# Side chains at a strand edge: a minibinder for a Thermoproteaceae DNA-binding protein

How does a small protein grip a surface of exposed strands and loops? Backbone groups need hydrogen-bond partners, nonpolar side chains need cover, and polar groups must be repaid for the water they lose. Our target is a DNA-binding protein from Thermoproteaceae, and our binder has 89 residues.

Target sequence: MTLRYIAEGRLVGGRCTRCGGAFFPYSPICIHCGGEARPEEVPRSGVVLSYSVVHVSNGRFKTPYTVAIAKFGDFQLPGYVKEGPVDIGDEVVWEVGELEGDRWYYFRRLR

Starting binder: QLTLRIQKDGSVKVISSDGKDDYRATAIIGPDLVLFLIIAKNGDQAPLGIFDVKDDKKIVEVKFLNAKKPTPYLVTKKSDNEWVVEPLQ

This is the structural model for those sequences.
């Protein structure tokens, strides 16, 4: 479901028909109230709300690296930041492409 | 110290060592990676990094919106569905 959307180059969240709340990733059941949710495309640009810097890791991502939570319209989602760092309030876009051997999404700061 | 447990339905159960219910979490589950979002009771939220299948430990500096400076944490994978987050001094 979410993997299929991302393979197609899309980020799709949920919009609850009961409470109106947005969430990511899409699920037919709203994480806020349990109501029925419908798919909605995540807008392309957003603003950084928070970030973390990973300094030590035994995974495949070279440290240090930045992950952020960004708000795209009503959707908030975490993502890897290509060519970090970022700060709170920075504008980012999401892209789908190659991320360390996977087809996945990431954020990129707008200049 | 928090334990994050991914449930069968994809939701995340948060278990605090002090028994308080001050945090919620969600997970973005990819083909071979997991990305956590932690939400505090006061509304602050932060990501914890990206855990691939090989990755069992991280040191992460987390910048909450309302904190003056980043705070370091150790995040350890305990099982296929469970991670532990603990502050570093």
């Amino acid at each position: 479901m979410t993997l299929r959307y991302i393979a197609e180059g899309r980020l799709v969240g949920g919009r609850c028909t009961r409470c109106g709340g947005a969430f990511f990733p899409y699920s037919p059941i709203c994480i806020h109230c349990g109501g029925e949710a419908r798919p909605e495309e995540v807008p392309r640009s957003g603003v950084v709300l928070s970030y973390s810097v990973v300094h030590v890791s035994n995974g495949r991502f070279k440290t240090p690296y930045t992950v952020a939570i960004a708000k795209f319209g009503d959707f908030q989602l975490p993502g890897y930041v290509k060519e970090g760092p970022v700060d709170i309030g920075d504008e980012v876009v999401w892209e789908v492409g190659e991320l360390e051997g996977d087809r996945w999404y990431y954020f990129r700061r707008l200049r | 110290q928090l334990t994050l447990r991914i449930q069968k339905d994809g939701s995340v159960k948060v278990i605090s060592s002090d028994g308080k219910d001050d945090y919620r979490a969600t997970a973005i589950i990819g083909p071979d990676l997991v990305l956590f979002l932690i939400i505090a009771k006061n509304g602050d939220q932060a990501p914890l990094g990206i855990f691939d299948v090989k990755d069992d430990k991280k040191i992460v500096e987390v910048k909450f919106l309302n904190a003056k400076k980043p705070t370091p944490y150790l995040v350890t994978k305990k099982s296929d569905n469970e991670w532990v987050v603990e502050p570093l001094q």

All structures and outcomes here are computed predictions about the interface, not measurements. Each candidate carries substitutions in the binder and is compared with the reference, the best design so far.

## Methionine in place of Ile50

Problem: Should methionine at this loop position go into affinity maturation?

Solution: Optional; predicted binding seems unaffected. Like isoleucine, it rests against target Phe61, Val67 and Tyr80 and keeps a backbone hydrogen bond to Tyr65. Added nonpolar contact with Tyr65 brings no evident benefit, and Ile50 stays.

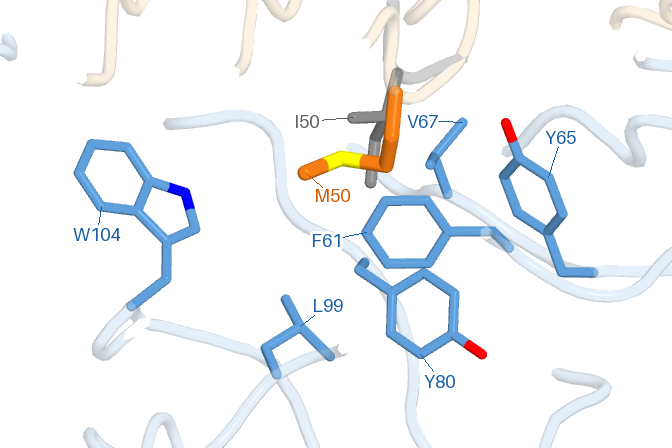
Methionine in place of Ile50 near target Phe61, Tyr65, Val67 and Tyr80, with the old side chain gray, the new orange and target residues blue. Here and below, any dashes link polar atoms that lie close in one sampled model; the text counts only contacts that most of the models share.

## Lysine in place of Glu61

Problem: Does the Lys61 candidate hold the target more tightly?

Solution: Seemingly not; its modelled grip stays similar. The hydrogen bond to target His55 goes, but backbone pairing with Val53 survives, suggesting that this strand position depends little on charge. Glu61 stays.

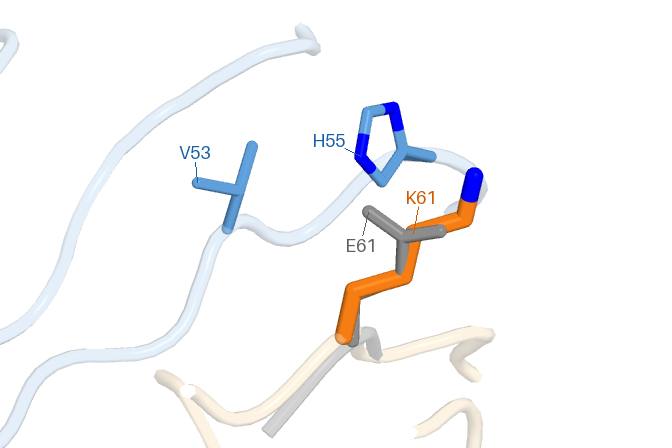
Lysine in place of Glu61, beside target Val53 and His55.

## Isoleucine in place of Gly30

Problem: What is the likely effect of isoleucine in this loop?

Solution: Likely no real change in predicted binding. Glycine only grazes target Trp104, while isoleucine lies against it. However, binder Ile28 and Pro31 lose that tryptophan, so the contacts may simply trade off. Gly30 stays.

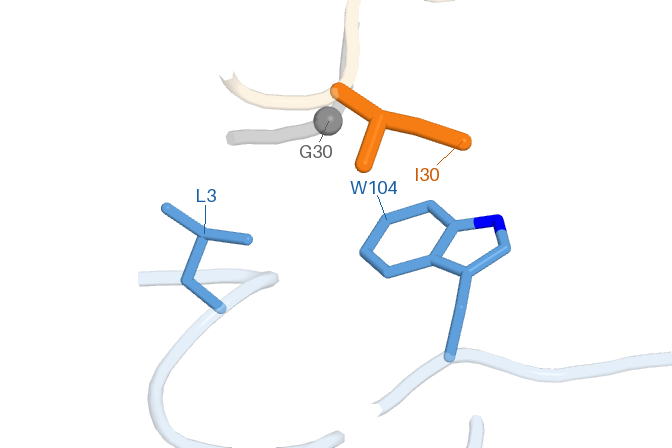
Isoleucine in place of Gly30, near target Leu3 and Trp104.

## Phenylalanine in place of Leu37

Problem: Should we expect Phe37 to leave binding intact, or change it?

Solution: Leave it intact, by prediction. The ring keeps this strand's contact with target Ile69 and reaches Pro78, but extra nonpolar bulk apparently earns little. The reference is unchanged.

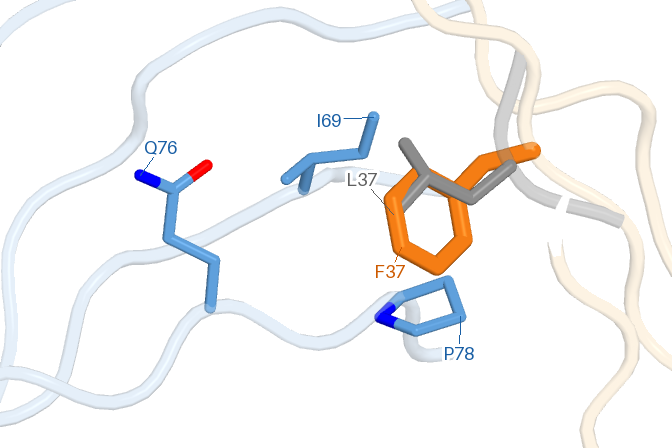
Phenylalanine in place of Leu37, near target Ile69 and Pro78.

## Tyrosine in place of Asp52, valine in place of Lys54

Problem: Does this candidate lose or gain affinity?

Solution: It loses predicted affinity heavily, and no reliable bound arrangement emerges. In the reference loop, Asp52 hydrogen-bonds to the backbone of target Arg60, while Lys54 only brushes Asn58. Losing aspartate is a plausible cause, but neither substitution is isolated. Both are dropped.

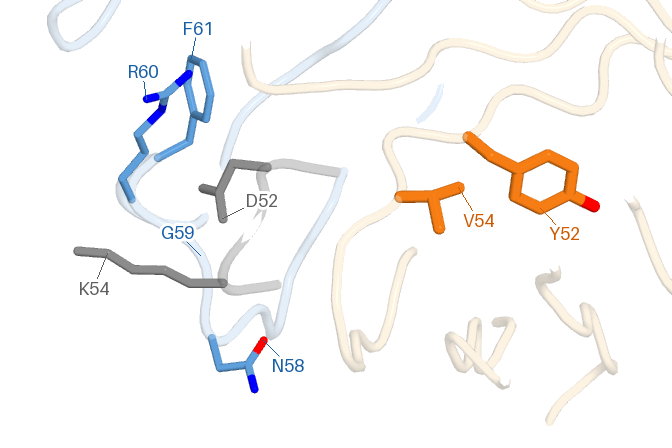
Tyrosine in place of Asp52 and valine in place of Lys54, overlaid on the earlier pose near target Asn58 and Arg60.

## Phenylalanine in place of Pro47, arginine in place of Lys63

Problem: Should this pair go into affinity maturation?

Solution: Optional; computed binding is about the same. Phe47 keeps target Val67, Ile69 and the backbone bond to Ser52, exchanging Tyr51 and Ala68 for Pro78 and Gly79. Arg63 still pairs with target Tyr51 and adds a salt bridge to Asp87. Their effects could offset each other, and neither is kept.

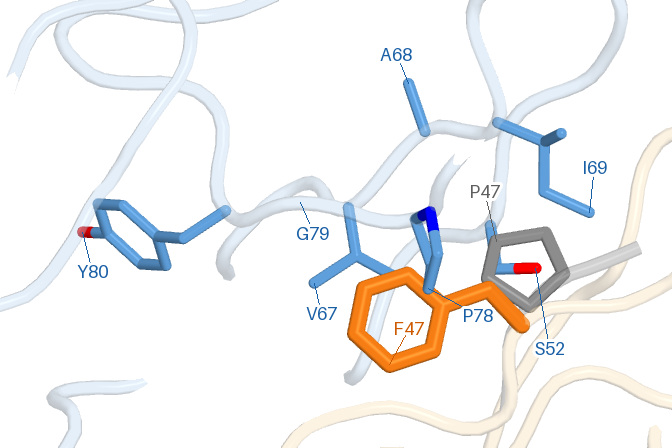
Phenylalanine in place of Pro47, among target Ser52, Val67, Ile69 and Pro78.

## Isoleucine in place of Leu35

Problem: Does the Ile35 candidate hold the target more tightly?

Solution: Seemingly yes; predicted binding improves. Isoleucine keeps target Pro78 but loses Gly79. Elsewhere, binder Ile50 gains contact with target Tyr65 and binder Lys63 with target Ile88, while binder Asp32 loses its salt bridge to target Arg60. Beta-branched residues suit strands, so better seating is a possible explanation. This becomes the reference.

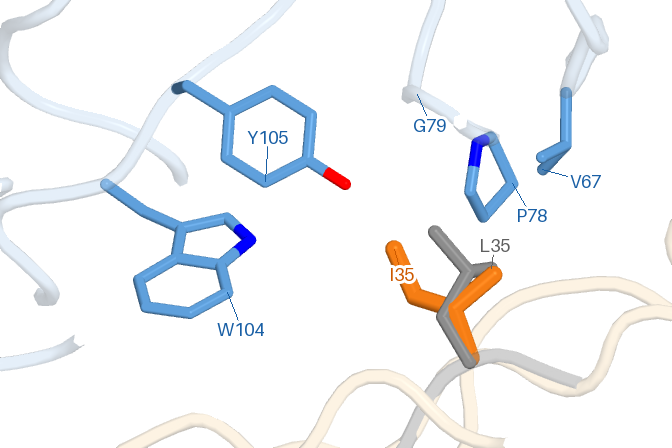
Isoleucine in place of Leu35, near target Pro78 and Gly79.

## Methionine in place of Pro47

Problem: What is the likely effect of Met47?

Solution: Likely a large loss in predicted binding. Proline nestles among target Tyr51, Ser52, Val67, Ala68 and Ile69; methionine makes no lasting contact. Since phenylalanine was tolerated in a pair, this site may prefer a ring to a flexible chain. Pro47 stays.

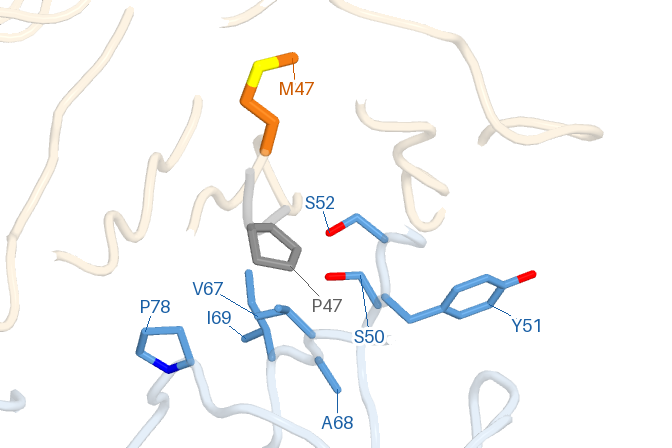
Methionine in place of Pro47, near target Tyr51, Ser52, Val67 and Ile69.

## Arginine in place of Leu33, alanine in place of Val60

Problem: Should we expect this pair to leave binding intact, or change it?

Solution: Change it, for the worse, in the model. Arg33 gives up leucine's contact with target Trp104 and forms a salt bridge to Asp102, but approaches the like-charged Arg60. Ala60 keeps target Val54 and loses Ser52. Either could contribute, and both are dropped.

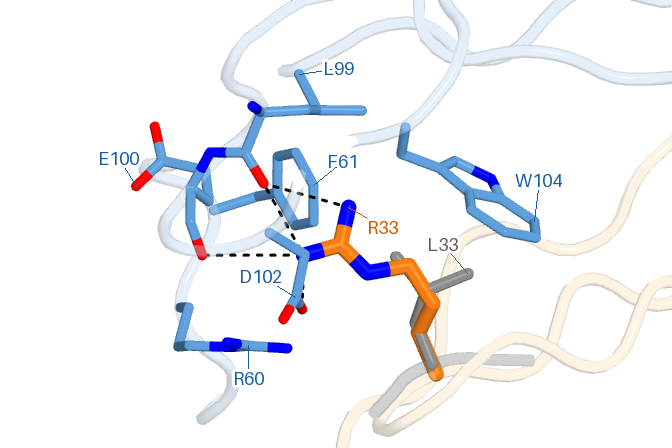
Arginine in place of Leu33, near target Arg60, Asp102 and Trp104.

## Proline in place of Ala46, phenylalanine in place of Lys58

Problem: Does this candidate lose or gain affinity?

Solution: It loses a great deal of predicted affinity. Phe58 touches target Val54 and Val56 but cannot make lysine's hydrogen bonds to Ser57 and Tyr65. Proline loses alanine's marginal contacts and may distort its strand, since neighbouring binder Gln45 lets go of target Ser50 and Gln76. The causes are inseparable, and neither substitution is kept.

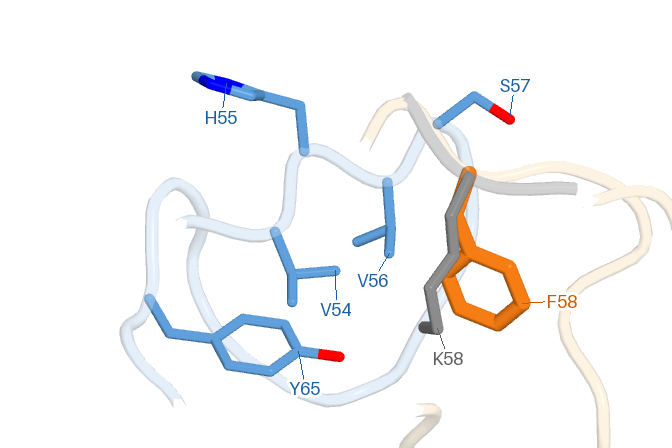
Phenylalanine in place of Lys58, near target Val54, Ser57 and Tyr65.

## Isoleucine in place of Phe64

Problem: Should Ile64 go into affinity maturation?

Solution: No; it seems to undermine predicted binding. Both loop residues only skim target Ser50 and Ile88, so direct contacts do not explain this. Binder Lys63 and Ile50 each lose a contact, hinting that the ring supports the binder's shape. Phe64 stays.

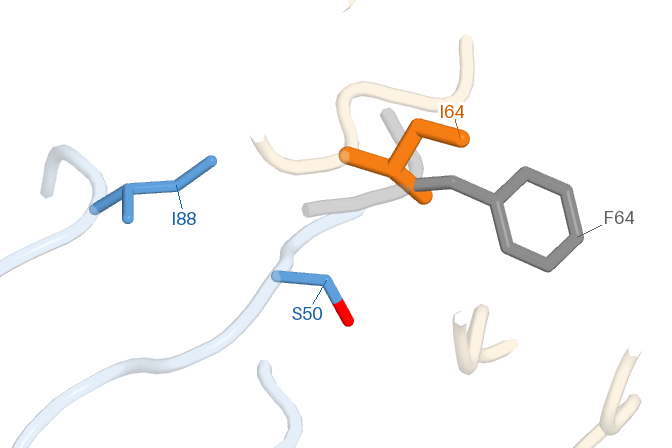
Isoleucine in place of Phe64, near target Ser50 and Ile88.

## Tryptophan in place of Ile59

Problem: Does the Trp59 candidate hold the target more tightly?

Solution: Seemingly not; its modelled grip stays similar. Backbone pairing with target His55 and Val56 persists, and the ring adds contact with His55. The backbone probably does most of the work here. Ile59 stays.

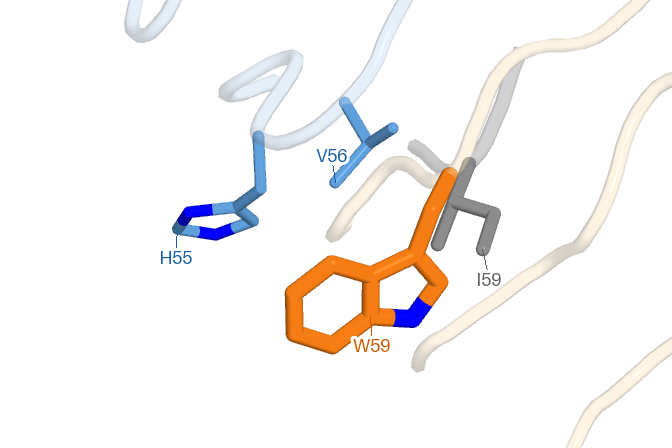
Tryptophan in place of Ile59, beside target His55 and Val56.

## Histidine in place of Gln45, glutamate in place of Asp55

Problem: What is the likely effect of this pair?

Solution: Likely a large loss in computed binding. His45 touches target Leu49 and Ile69 but lacks glutamine's hydrogen bond to Gln76. The longer Glu55 still bonds to target Ser57, while binder Lys58 no longer does. Either disturbance could matter, and both substitutions are dropped.

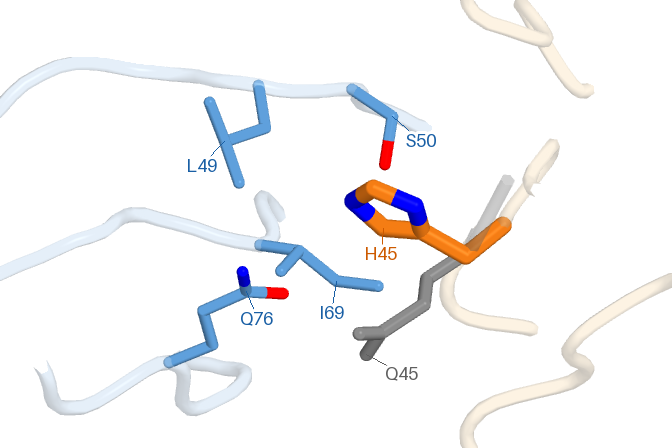
Histidine in place of Gln45, near target Leu49, Ser50, Ile69 and Gln76.

## Tyrosine in place of Ile50

Problem: Should we expect Tyr50 to leave binding intact, or change it?

Solution: Change it, much for the worse, by prediction. Tyrosine reaches target Gly79 and Leu99 and bonds to Tyr80's backbone, but loses isoleucine's nonpolar contact with Tyr65. Other binder residues lose contacts too. Methionine fitted, so the rigid, polar-tipped ring may be too bulky. Ile50 stays.

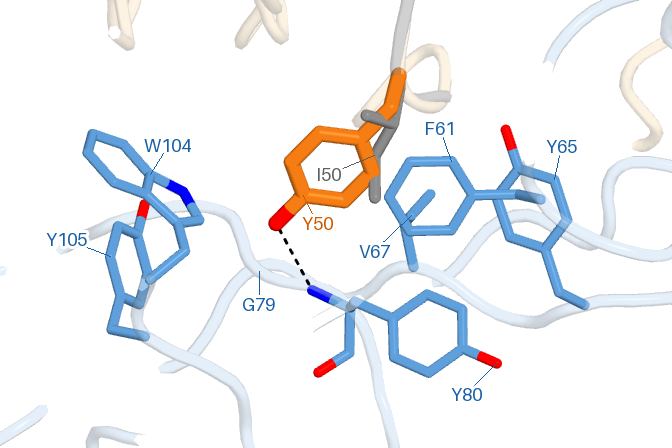
Tyrosine in place of Ile50, among target Phe61, Tyr65, Val67 and Tyr80.

## Serine in place of Glu61, leucine in place of Phe64

Problem: Does this candidate lose or gain affinity?

Solution: It loses predicted affinity. Serine preserves glutamate's contacts with target Val53 and His55. Leucine hardly reaches the target, and binder Lys63 again loses target Ile88. The Ile64 result makes removing phenylalanine the likelier cause, though this is unproven. Neither is kept.

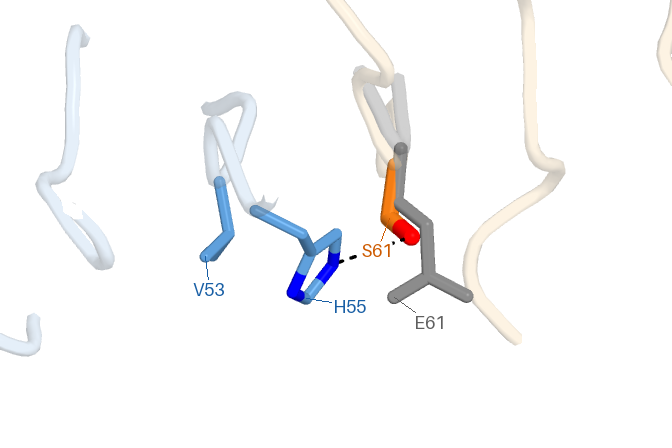
Serine in place of Glu61, beside target Val53 and His55.

## Arginine in place of Leu37, glutamate in place of Leu65

Problem: Should this pair go into affinity maturation?

Solution: Yes; it seems to boost predicted binding. Arg37 keeps target Ile69 and trades Pro78 for a hydrogen bond to Gln76's backbone, suiting a nonpolar stem with a polar tip. In its loop, Glu65 touches target Leu49 where leucine touched Ile88. The credit cannot be divided, and both enter the reference.

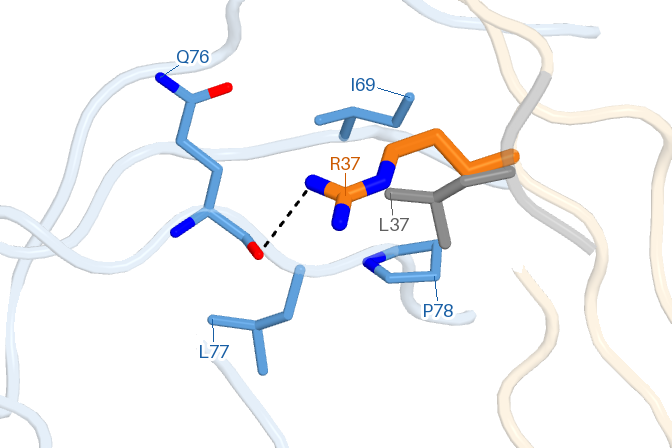
Arginine in place of Leu37, near target Ile69, Gln76 and Pro78.

## Alanine in place of Val60

Problem: Does the Ala60 candidate hold the target more tightly?

Solution: Seemingly not; its predicted grip loosens sharply and the pose shifts. Valine rests against target Val54, whereas alanine has no stable contact. Together with the earlier loss alongside Arg33, this suggests that valine's bulk helps seat the pairing strand. Val60 stays.

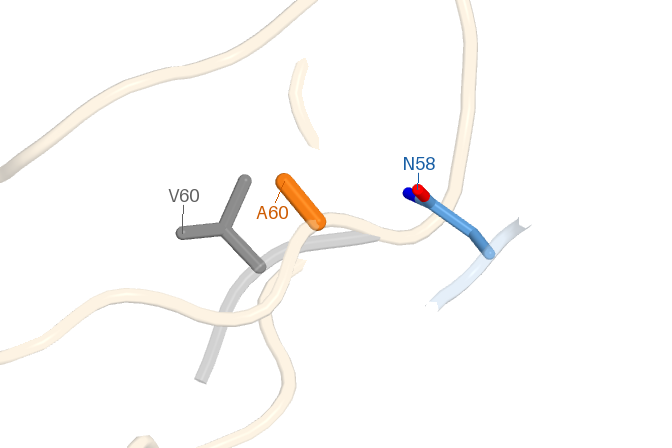
Alanine in place of Val60, with the old binder overlaid on the new pose near target Asn58.

## The overall best design

The best design carries isoleucine in place of Leu35, arginine in place of Leu37 and glutamate in place of Leu65. It is predicted to bind far better than the start, with a confidently modelled interface.

Final binder: QLTLRIQKDGSVKVISSDGKDDYRATAIIGPDLVIFRIIAKNGDQAPLGIFDVKDDKKIVEVKFENAKKPTPYLVTKKSDNEWVVEPLQ

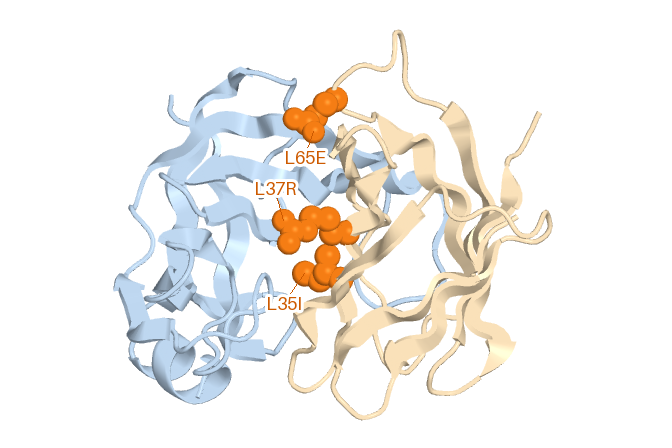
The final complex, with the target pale blue, the binder pale orange and side chains that differ from the start as orange spheres.

## What this target wants

The predictions favor backbone pairing of binder residues 59, 61 and 63 with the target strand from Tyr51 to Val56. Those positions tolerate some side-chain variety, whereas position 60 prefers valine to alanine. They also favor a ring at 47 and a moderately sized aliphatic residue at 50, both beside target Val67, with isoleucine at 35 against target Pro78 and phenylalanine at 64, probably as structural support.

Around this core, the favored design combines Arg37 with Glu65, covers target Trp104 with nonpolar residues, and retains hydrogen bonds from binder Gln45, Asp52, Asp55 and Lys58, although those four were changed only in pairs. The predictions argue against methionine at 47, tyrosine at 50, alanine at 60 and branched aliphatic residues at 64, and against assuming that extra contacts mean a better fit.